Side-chain changes in a minibinder against an HK97 gp10 family phage protein

The target was an HK97 gp10 family phage protein.

Target sequence: MIKVEKTADTLFRGIDNMMAGAKEDYIKMSTVGGKELSGYSKEQVDGWDDKIKVKAGQKYIKIVHDTGVFAFVNIHDNAKFKKGDIFKAAGYNKPALNSARGNVLEGNYYIQWQGPLYMDSQRRLRG

Starting binder sequence: MSEKLEVIFVIIELYAESDSSDIEKTVDPDEVIENPDDYSIKELASLAEKLRKAVKKKRKKKQ

Here is the predicted structure of the unmutated complex.
């Protein structure tokens, strides 16, 4: 996993920082033990940015990477959550609203190449 | 991320701030943000500009 430290002024910048962190995590995992990127993993890294797609509704931006939902991002502040809050997918069109997994504007959160952390992982890192 | 994605995000943020009655539109912004791949970068840029005008108009009404 990679810690995304950067703050951002816009959702675009924040999401760009998040997806860069995911790409960095993929490179880190693919090069464990000093291995070079080759074959499939090199192709994935070379095409990483081109596989990012977004769709939005009234409340959330859905980030798709390749064929799967990477995350949802909150568009507006509301009673429970802030603009930029990151959610895991509970389904292709459904965010997991039990807890934010970070905030793309605030930075200082962990990200994996598959998506945001599960709650159990997030709790263990925070203590 | 791509130039097209950057314009899509601009649309999302401006639309969220705008008053729908102030938008000069030839396409439905709701459909655009739900299906952005269906639109050219030129169509997206045109919508973004109309949304900038709508946000500016809304801010003037508050003064």
């Amino acid at each position: 996993m990679i810690k995304v430290e950067k703050t951002a002024d816009t959702l675009f910048r924040g999401i760009d920082n998040m997806m860069a962190g995911a790409k960095e995590d993929y490179i880190k995992m693919s090069t464990v033990g000093g291995k070079e990127l080759s074959g499939y993993s090199k192709e994935q890294v070379d095409g990483w940015d081109d596989k990012i797609k977004v769709k939005a509704g009234q409340k959330y931006i859905k980030i798709v990477h390749d064929t799967g939902v990477f995350a949802f991002v909150n568009i507006h502040d509301n009673a429970k959550f802030k603009k930029g809050d990151i959610f895991k997918a509970a389904g292709y069109n459904k965010p997991a609203l039990n807890s934010a997994r970070g905030n793309v504007l605030e930075g200082n959160y962990y990200i994996q190449w598959q998506g945001p952390l599960y709650m159990d992982s997030q709790r263990r890192l925070r203590g | 991320m791509s130039e097209k994605l950057e314009v899509i995000f601009v649309i999302i943020e401006l639309y969220a701030e705008s008053d729908s009655s102030d938008i000069e539109k030839t396409v439905d912004p709701d459909e655009v943000i739900e299906n952005p791949d269906d639109y050219s970068i030129k169509e997206l840029a045109s919508l973004a500009e109309k949304l900038r005008k709508a946000v500016k108009k809304k801010r003037k009404k508050k003064q």

All structures and outcomes here came from computational prediction, and none was measured in an assay.

The first trial made the change I8L in the binder's first helix, where the isoleucine only grazed target V54. The variant came out behind its parent, the starting design, and could not be placed on the target with confidence. So light a contact did little to explain the loss.

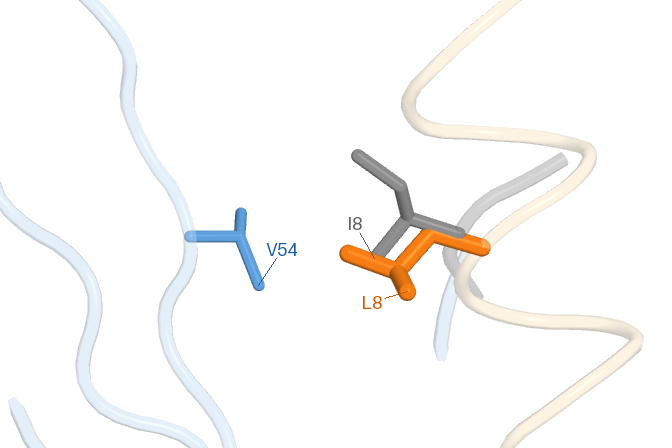
I8L beside target V54, with the old side chain in gray, the new one in orange and target residues in blue. Here and below, any dashes link polar atoms that lie close in one sampled model; the text goes by what most predictions agree on, which may be fewer bonds.

F9Y added a hydroxyl to a first-helix ring that sat among target L11, F12, I15, V54 and I61. This was predicted to impair binding severely, and no reliable complex emerged. Those target residues form a hydrophobic patch between a helix and strands, where a buried hydroxyl would probably lack a partner and add unwelcome bulk.

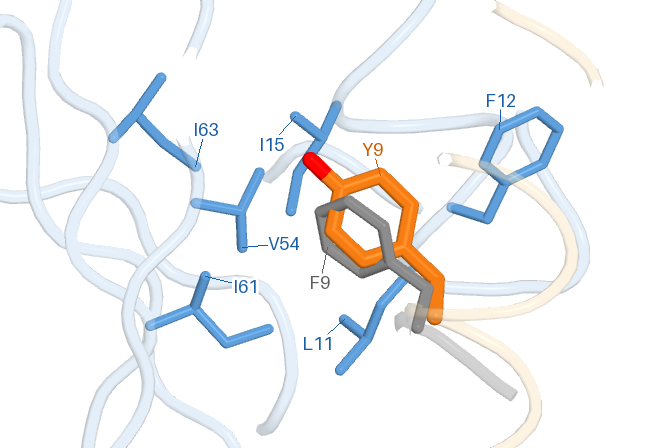
F9Y among target L11, F12, I15, V54, I61 and I63.

One turn along, E13D shortened a glutamate that lay against target L11, hydrogen-bonded to its backbone and formed a salt bridge with target K83. It fell behind in the prediction, with its placement uncertain. Aspartate keeps the charge but is one methylene shorter, so it may have been unable to reach both partners.

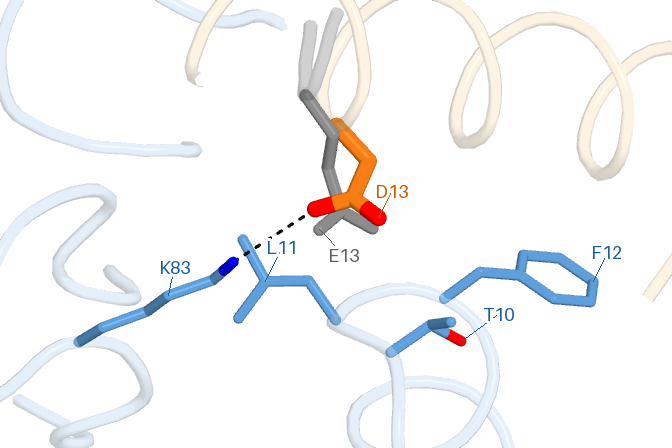
E13D with target T10, L11, F12 and K83.

E34D made the same substitution in the binder's second helix, at a residue that just brushed target K55 and A56. Predicted binding was impaired, and the model settled on no clear arrangement. The glutamate's marginal contacts offered no obvious reason.

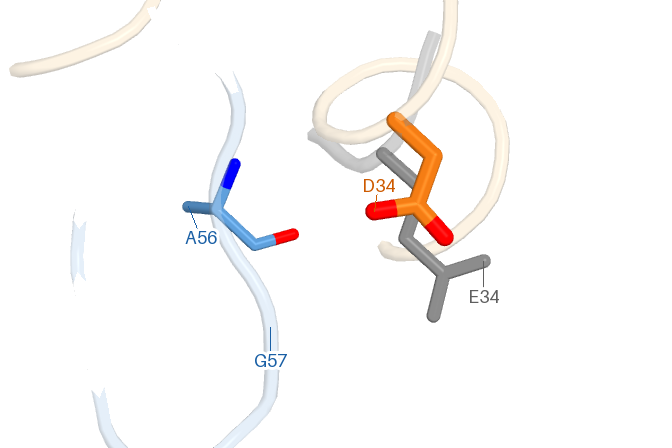
E34D laid onto the parent's pose, near target A56 and G57.

Back in the first helix, I12V removed one carbon from a side chain resting on target A56 and I61. The variant came out far behind, without a trustworthy docked position. Alanine projects very little from a strand, and the binder may have needed the full length of isoleucine to meet that surface.

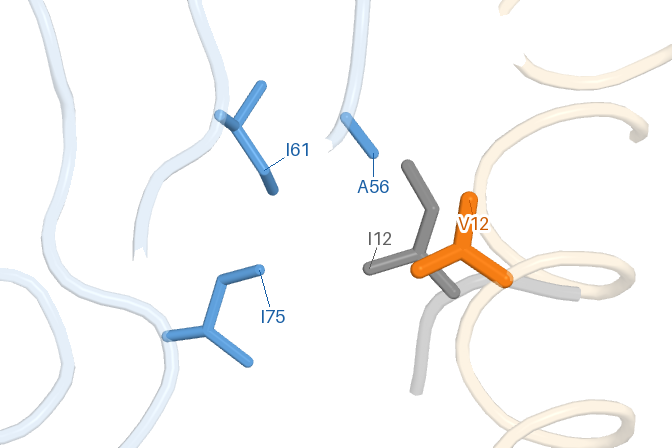
I12V facing target A56, I61 and I75.

I33L altered a second-helix residue that packed against target A56 and shared a backbone-to-backbone hydrogen bond with it. The change was predicted to improve binding, and this design became the parent. Leucine kept both interactions, while a salt bridge appeared between binder D37 and target K53. Moving the side-chain branch away from the backbone may have let this stretch settle more comfortably along the target strand.

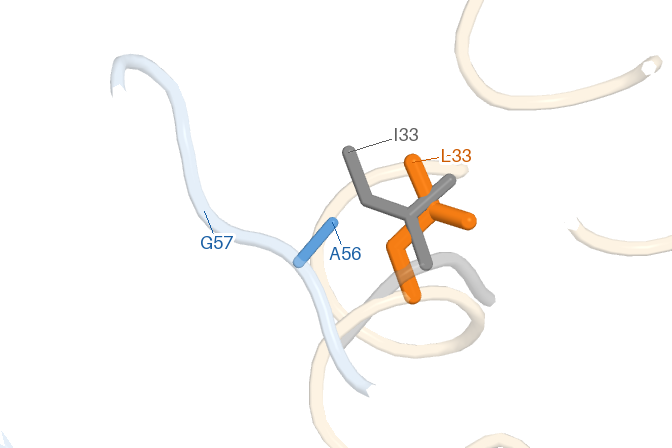
I33L next to target A56 and G57.

With L33 in place, I12G removed the side chain that now touched target A56, I61 and I75. The prediction put it far behind the parent and gave no dependable binding mode. As with valine, lost hydrophobic packing was the likely cause, and glycine could also have loosened the helix.

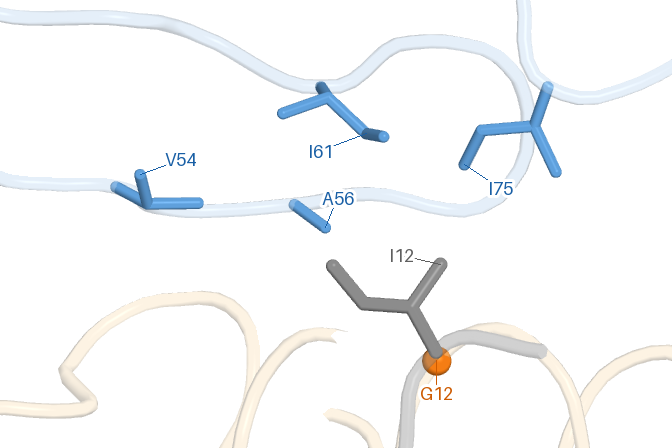
I12G laid onto the parent's pose, with target V54, A56, I61 and I75.

Y15L replaced a first-helix tyrosine that had no consistent contact with the target. It came out behind. Leucine made no lasting contact either, so the interface did not account for the result, though an effect on the binder's own fold was possible.

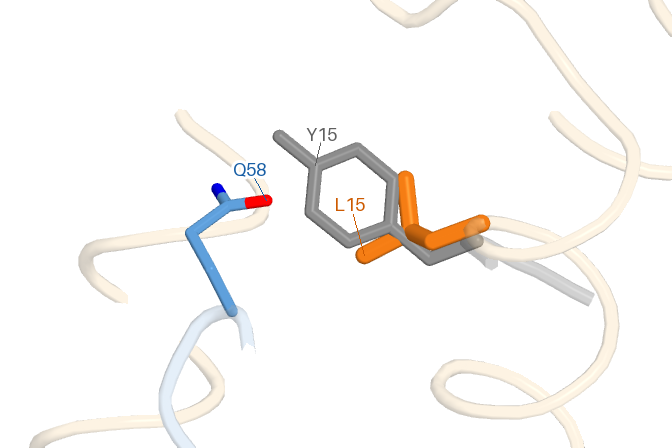
Y15L shown with target Q58.

F9E put a carboxylate in place of the ring lying against target L11, F12, I15, V54 and I61. Predicted binding suffered greatly, and the binder found no convincing position. Stripping water from a charged group to bury it among nonpolar side chains is costly, which probably explained the loss.

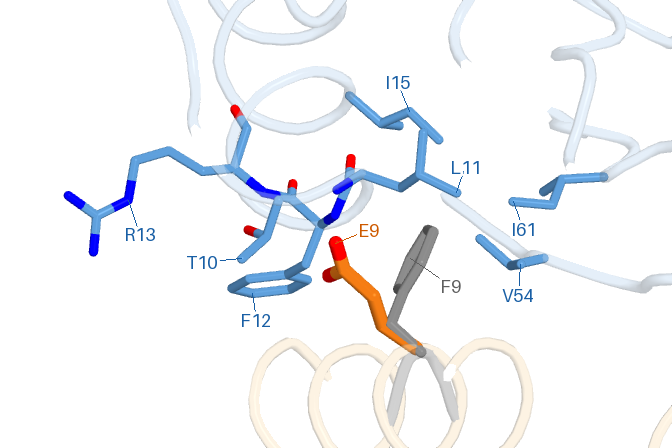
F9E laid onto the parent's pose, amid target residues including L11, F12, I15, V54 and I61.

F9L exchanged the same ring, on the same hydrophobic patch, for a smaller aliphatic side chain. This variant came out ahead, and the change was carried forward with I33L. Leucine held on to target F12, I15, V54 and I61 but not L11. Binder E13 gained packing against target T10, L11 and K83, while binder M1 lost its contact with target I52 and its backbone hydrogen bond to target D16. Leucine seemed to fill enough of the patch while leaving E13 room to draw closer.

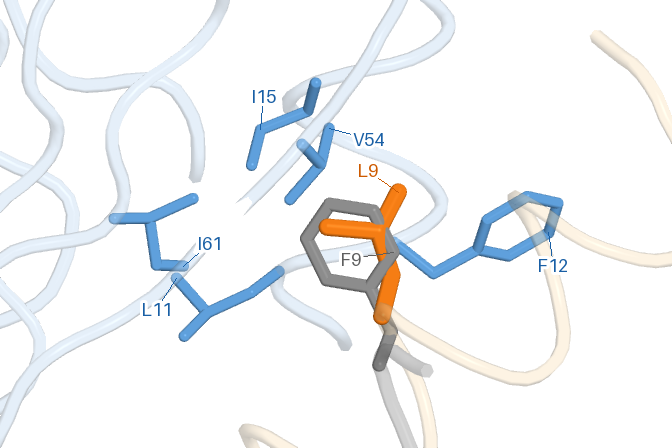
F9L among target L11, F12, I15, V54 and I61.

L9V then trimmed the leucine that touched target F12, I15, V54 and I61. It was predicted to impair binding. Valine contacted target L11, F12 and V54 but no longer reached I15 or I61. Binder M1 recovered its contacts with target D16 and I52, yet binder E13 lost both its packing and its salt bridge with target K83. Valine was probably too short to span the patch.

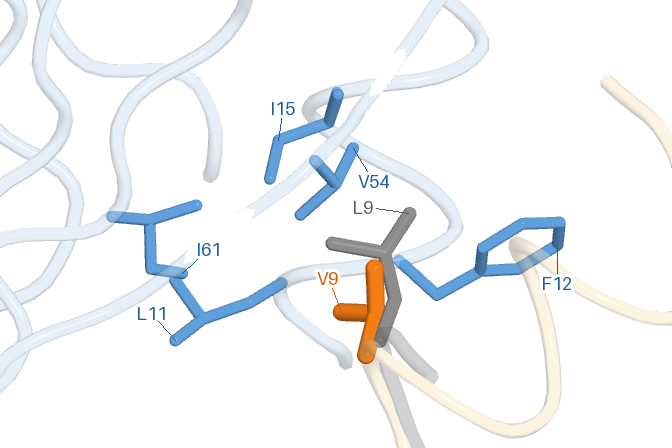
L9V with target L11, F12, I15, V54 and I61.

E13D was tried again on the parent carrying F9L+I33L, where the glutamate lay against target T10, L11 and K83 and retained its hydrogen bond and salt bridge. This time it fell far behind, again with no well-defined complex. Reach was still the likely problem, and a more closely packed glutamate may have had more to lose.

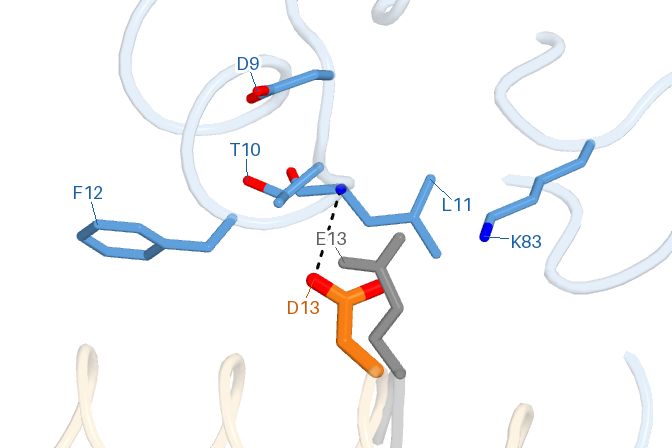
E13D beside target D9, T10, L11, F12 and K83.

L5F enlarged a first-helix residue that lay along target I52, K53 and V54. The model predicted much poorer binding and could not seat the binder reliably. The helix probably ran too close to this strand to accommodate a rigid aromatic ring.

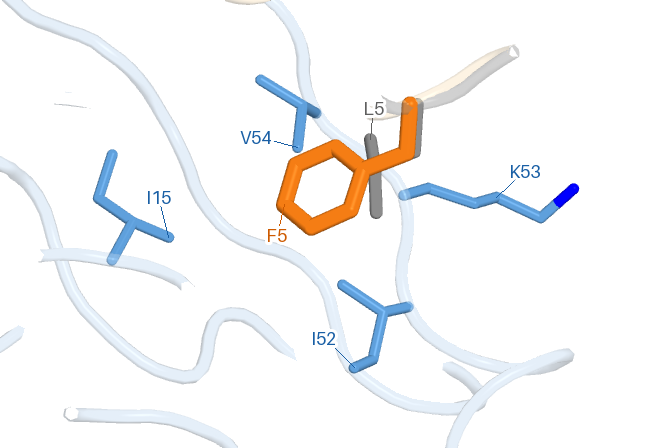
L5F against target I15, I52, K53 and V54.

E6K reversed the charge of the neighboring binder residue, which leaned on target F12. The variant came out behind. Lysine still touched F12, binder V10 joined it there, and binder E34 formed a salt bridge with target K55. However, binder L33 lost its packing and backbone hydrogen bond with target A56, and binder I12 parted from target I75. The binder appeared to have shifted, trading established contacts for less useful ones.

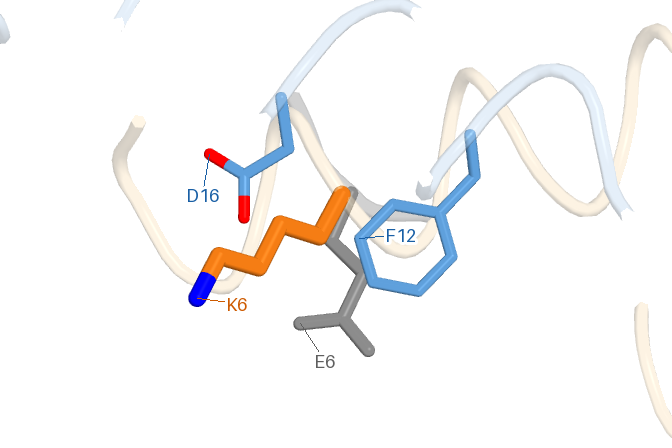
E6K near target F12 and D16.

P36L changed a proline that rested on target K55 from the loop after the binder's second helix. Binding was predicted to be much weaker, and the docking became uncertain. Proline restricts its own backbone, so it may have held the loop in a shape that suited the target strand.

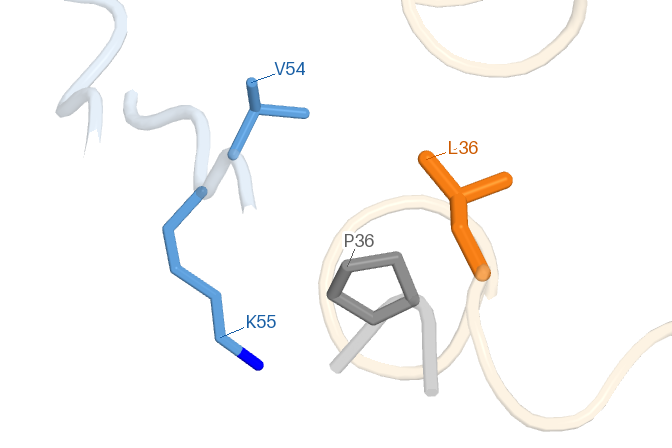
P36L beside target V54 and K55.

L9W introduced the largest aromatic side chain where leucine met target F12, I15, V54 and I61. It finished far behind the parent, with no credible bound arrangement. Although the patch had accepted phenylalanine, the two fused rings of tryptophan probably overfilled it.

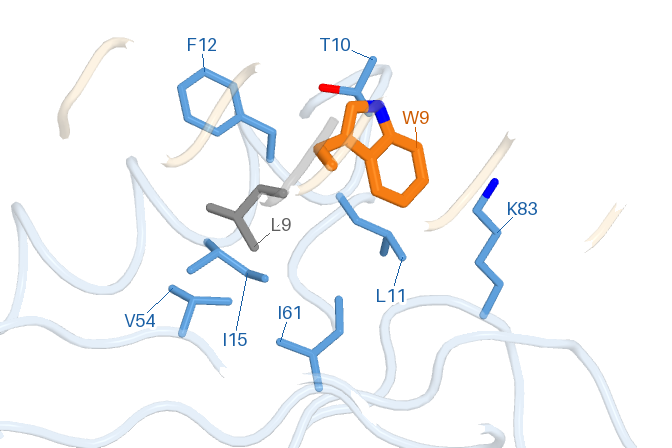
L9W among target T10, L11, F12, I15, V54, I61 and K83.

E13F put a nonpolar ring in place of the glutamate that engaged target T10, L11 and K83. This was predicted to impair binding heavily, and the binder's position was left unresolved. Phenylalanine's side chain can neither hydrogen-bond to the target backbone nor form a salt bridge. Together with the aspartate trials, this suggested that the site favored a carboxylate at glutamate's length.

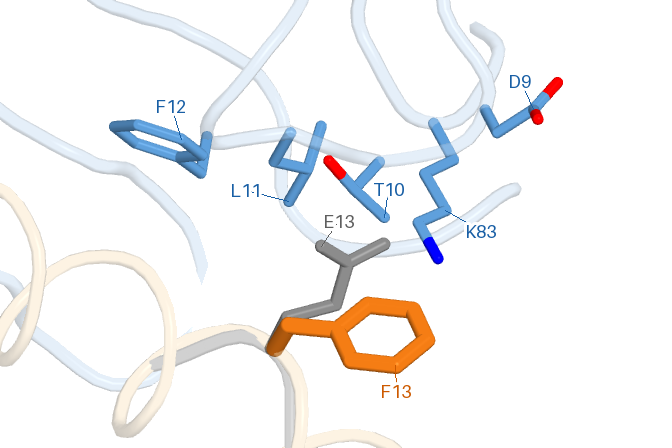
E13F laid onto the parent's pose, with target D9, T10, L11, F12 and K83.

E6W placed an indole where the binder's glutamate lay on target F12. The variant came out far behind in the prediction. Tryptophan touched target F12 and R13, binder V10 also reached F12, and binder E13 gained a hydrogen bond to the F12 backbone. Meanwhile, binder M1, I12 and E13 lost their packing on target F12, I75 and K83, respectively. As with lysine, new contacts around target F12 seemed to come at the expense of the fit elsewhere.

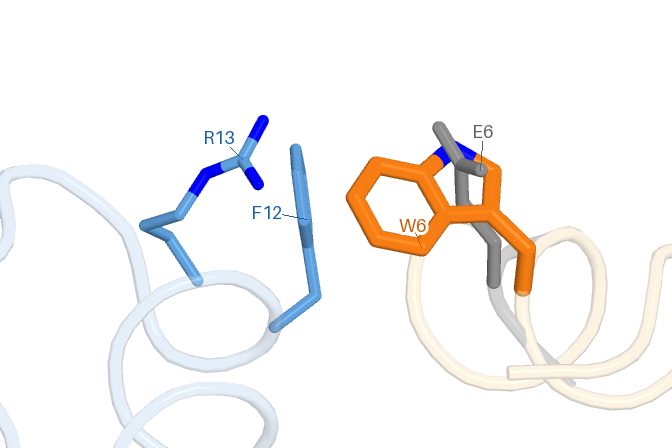
E6W next to target F12 and R13.

L5V shortened the binder leucine lying along target I52, K53 and V54. It was predicted to improve binding greatly, and the change was kept. Valine stayed on I52 and V54 and gave up K53, while binder M1 regained its packing on target I52. These small differences did not fully explain so large a gain, but a compact side chain may have let the helix sit closer to the strand, consistent with the loss seen for phenylalanine.

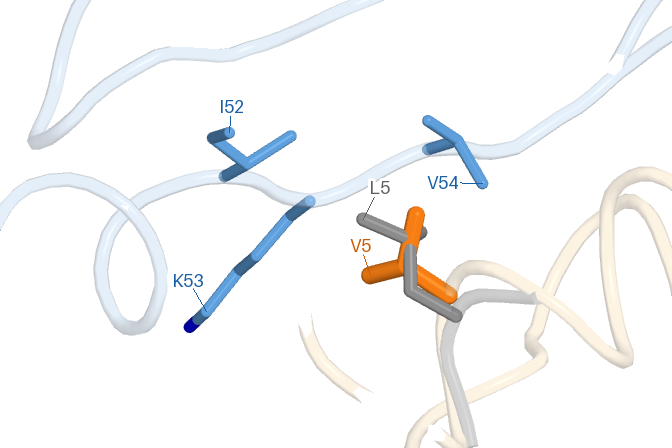
L5V against target I52, K53 and V54.

The best design overall carried L5V+F9L+I33L. It came out far ahead of the starting design, with a confidently predicted interface.

Final binder sequence: MSEKVEVILVIIELYAESDSSDIEKTVDPDEVLENPDDYSIKELASLAEKLRKAVKKKRKKKQ

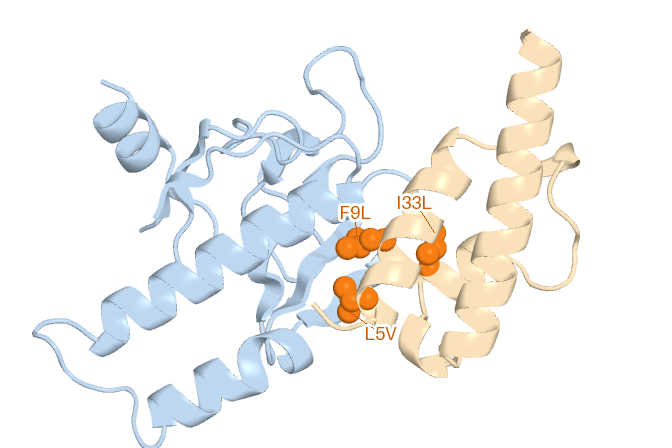
The whole final complex, with the target in pale blue, the binder in pale orange and the side chains that differ from the start as orange spheres.

Taken together, the predictions favored a binder helix that laid closely sized aliphatic side chains on the target's hydrophobic surface. Binder position 5 did best with a compact valine against target I52 and V54. Position 9 preferred leucine against target F12, I15, V54 and I61, and position 12 favored isoleucine over smaller residues against target A56, I61 and I75. Binder M1 and I8 added packing around this core.

At the edges, the predictions favored glutamate at binder position 13, long enough to reach both the backbone of target L11 and the charge of target K83, and glutamate at position 6 beside target F12. Further along the binder, leucine at position 33 kept a backbone hydrogen bond with target A56, and proline at position 36 rested on target K55. Binder D30 hydrogen-bonded to target Q58, although no trial tested its contribution.

The changes to avoid in the binder, by these predictions, were an aromatic ring at position 5, a polar, oversized or undersized residue at 9, a shorter side chain at 12, aspartate or phenylalanine at 13, lysine or tryptophan at 6, and leucine at 36. Even I8L, Y15L and E34D, at positions with little or no target contact when tried, impaired predicted binding, so a residue outside the core was not necessarily free to change.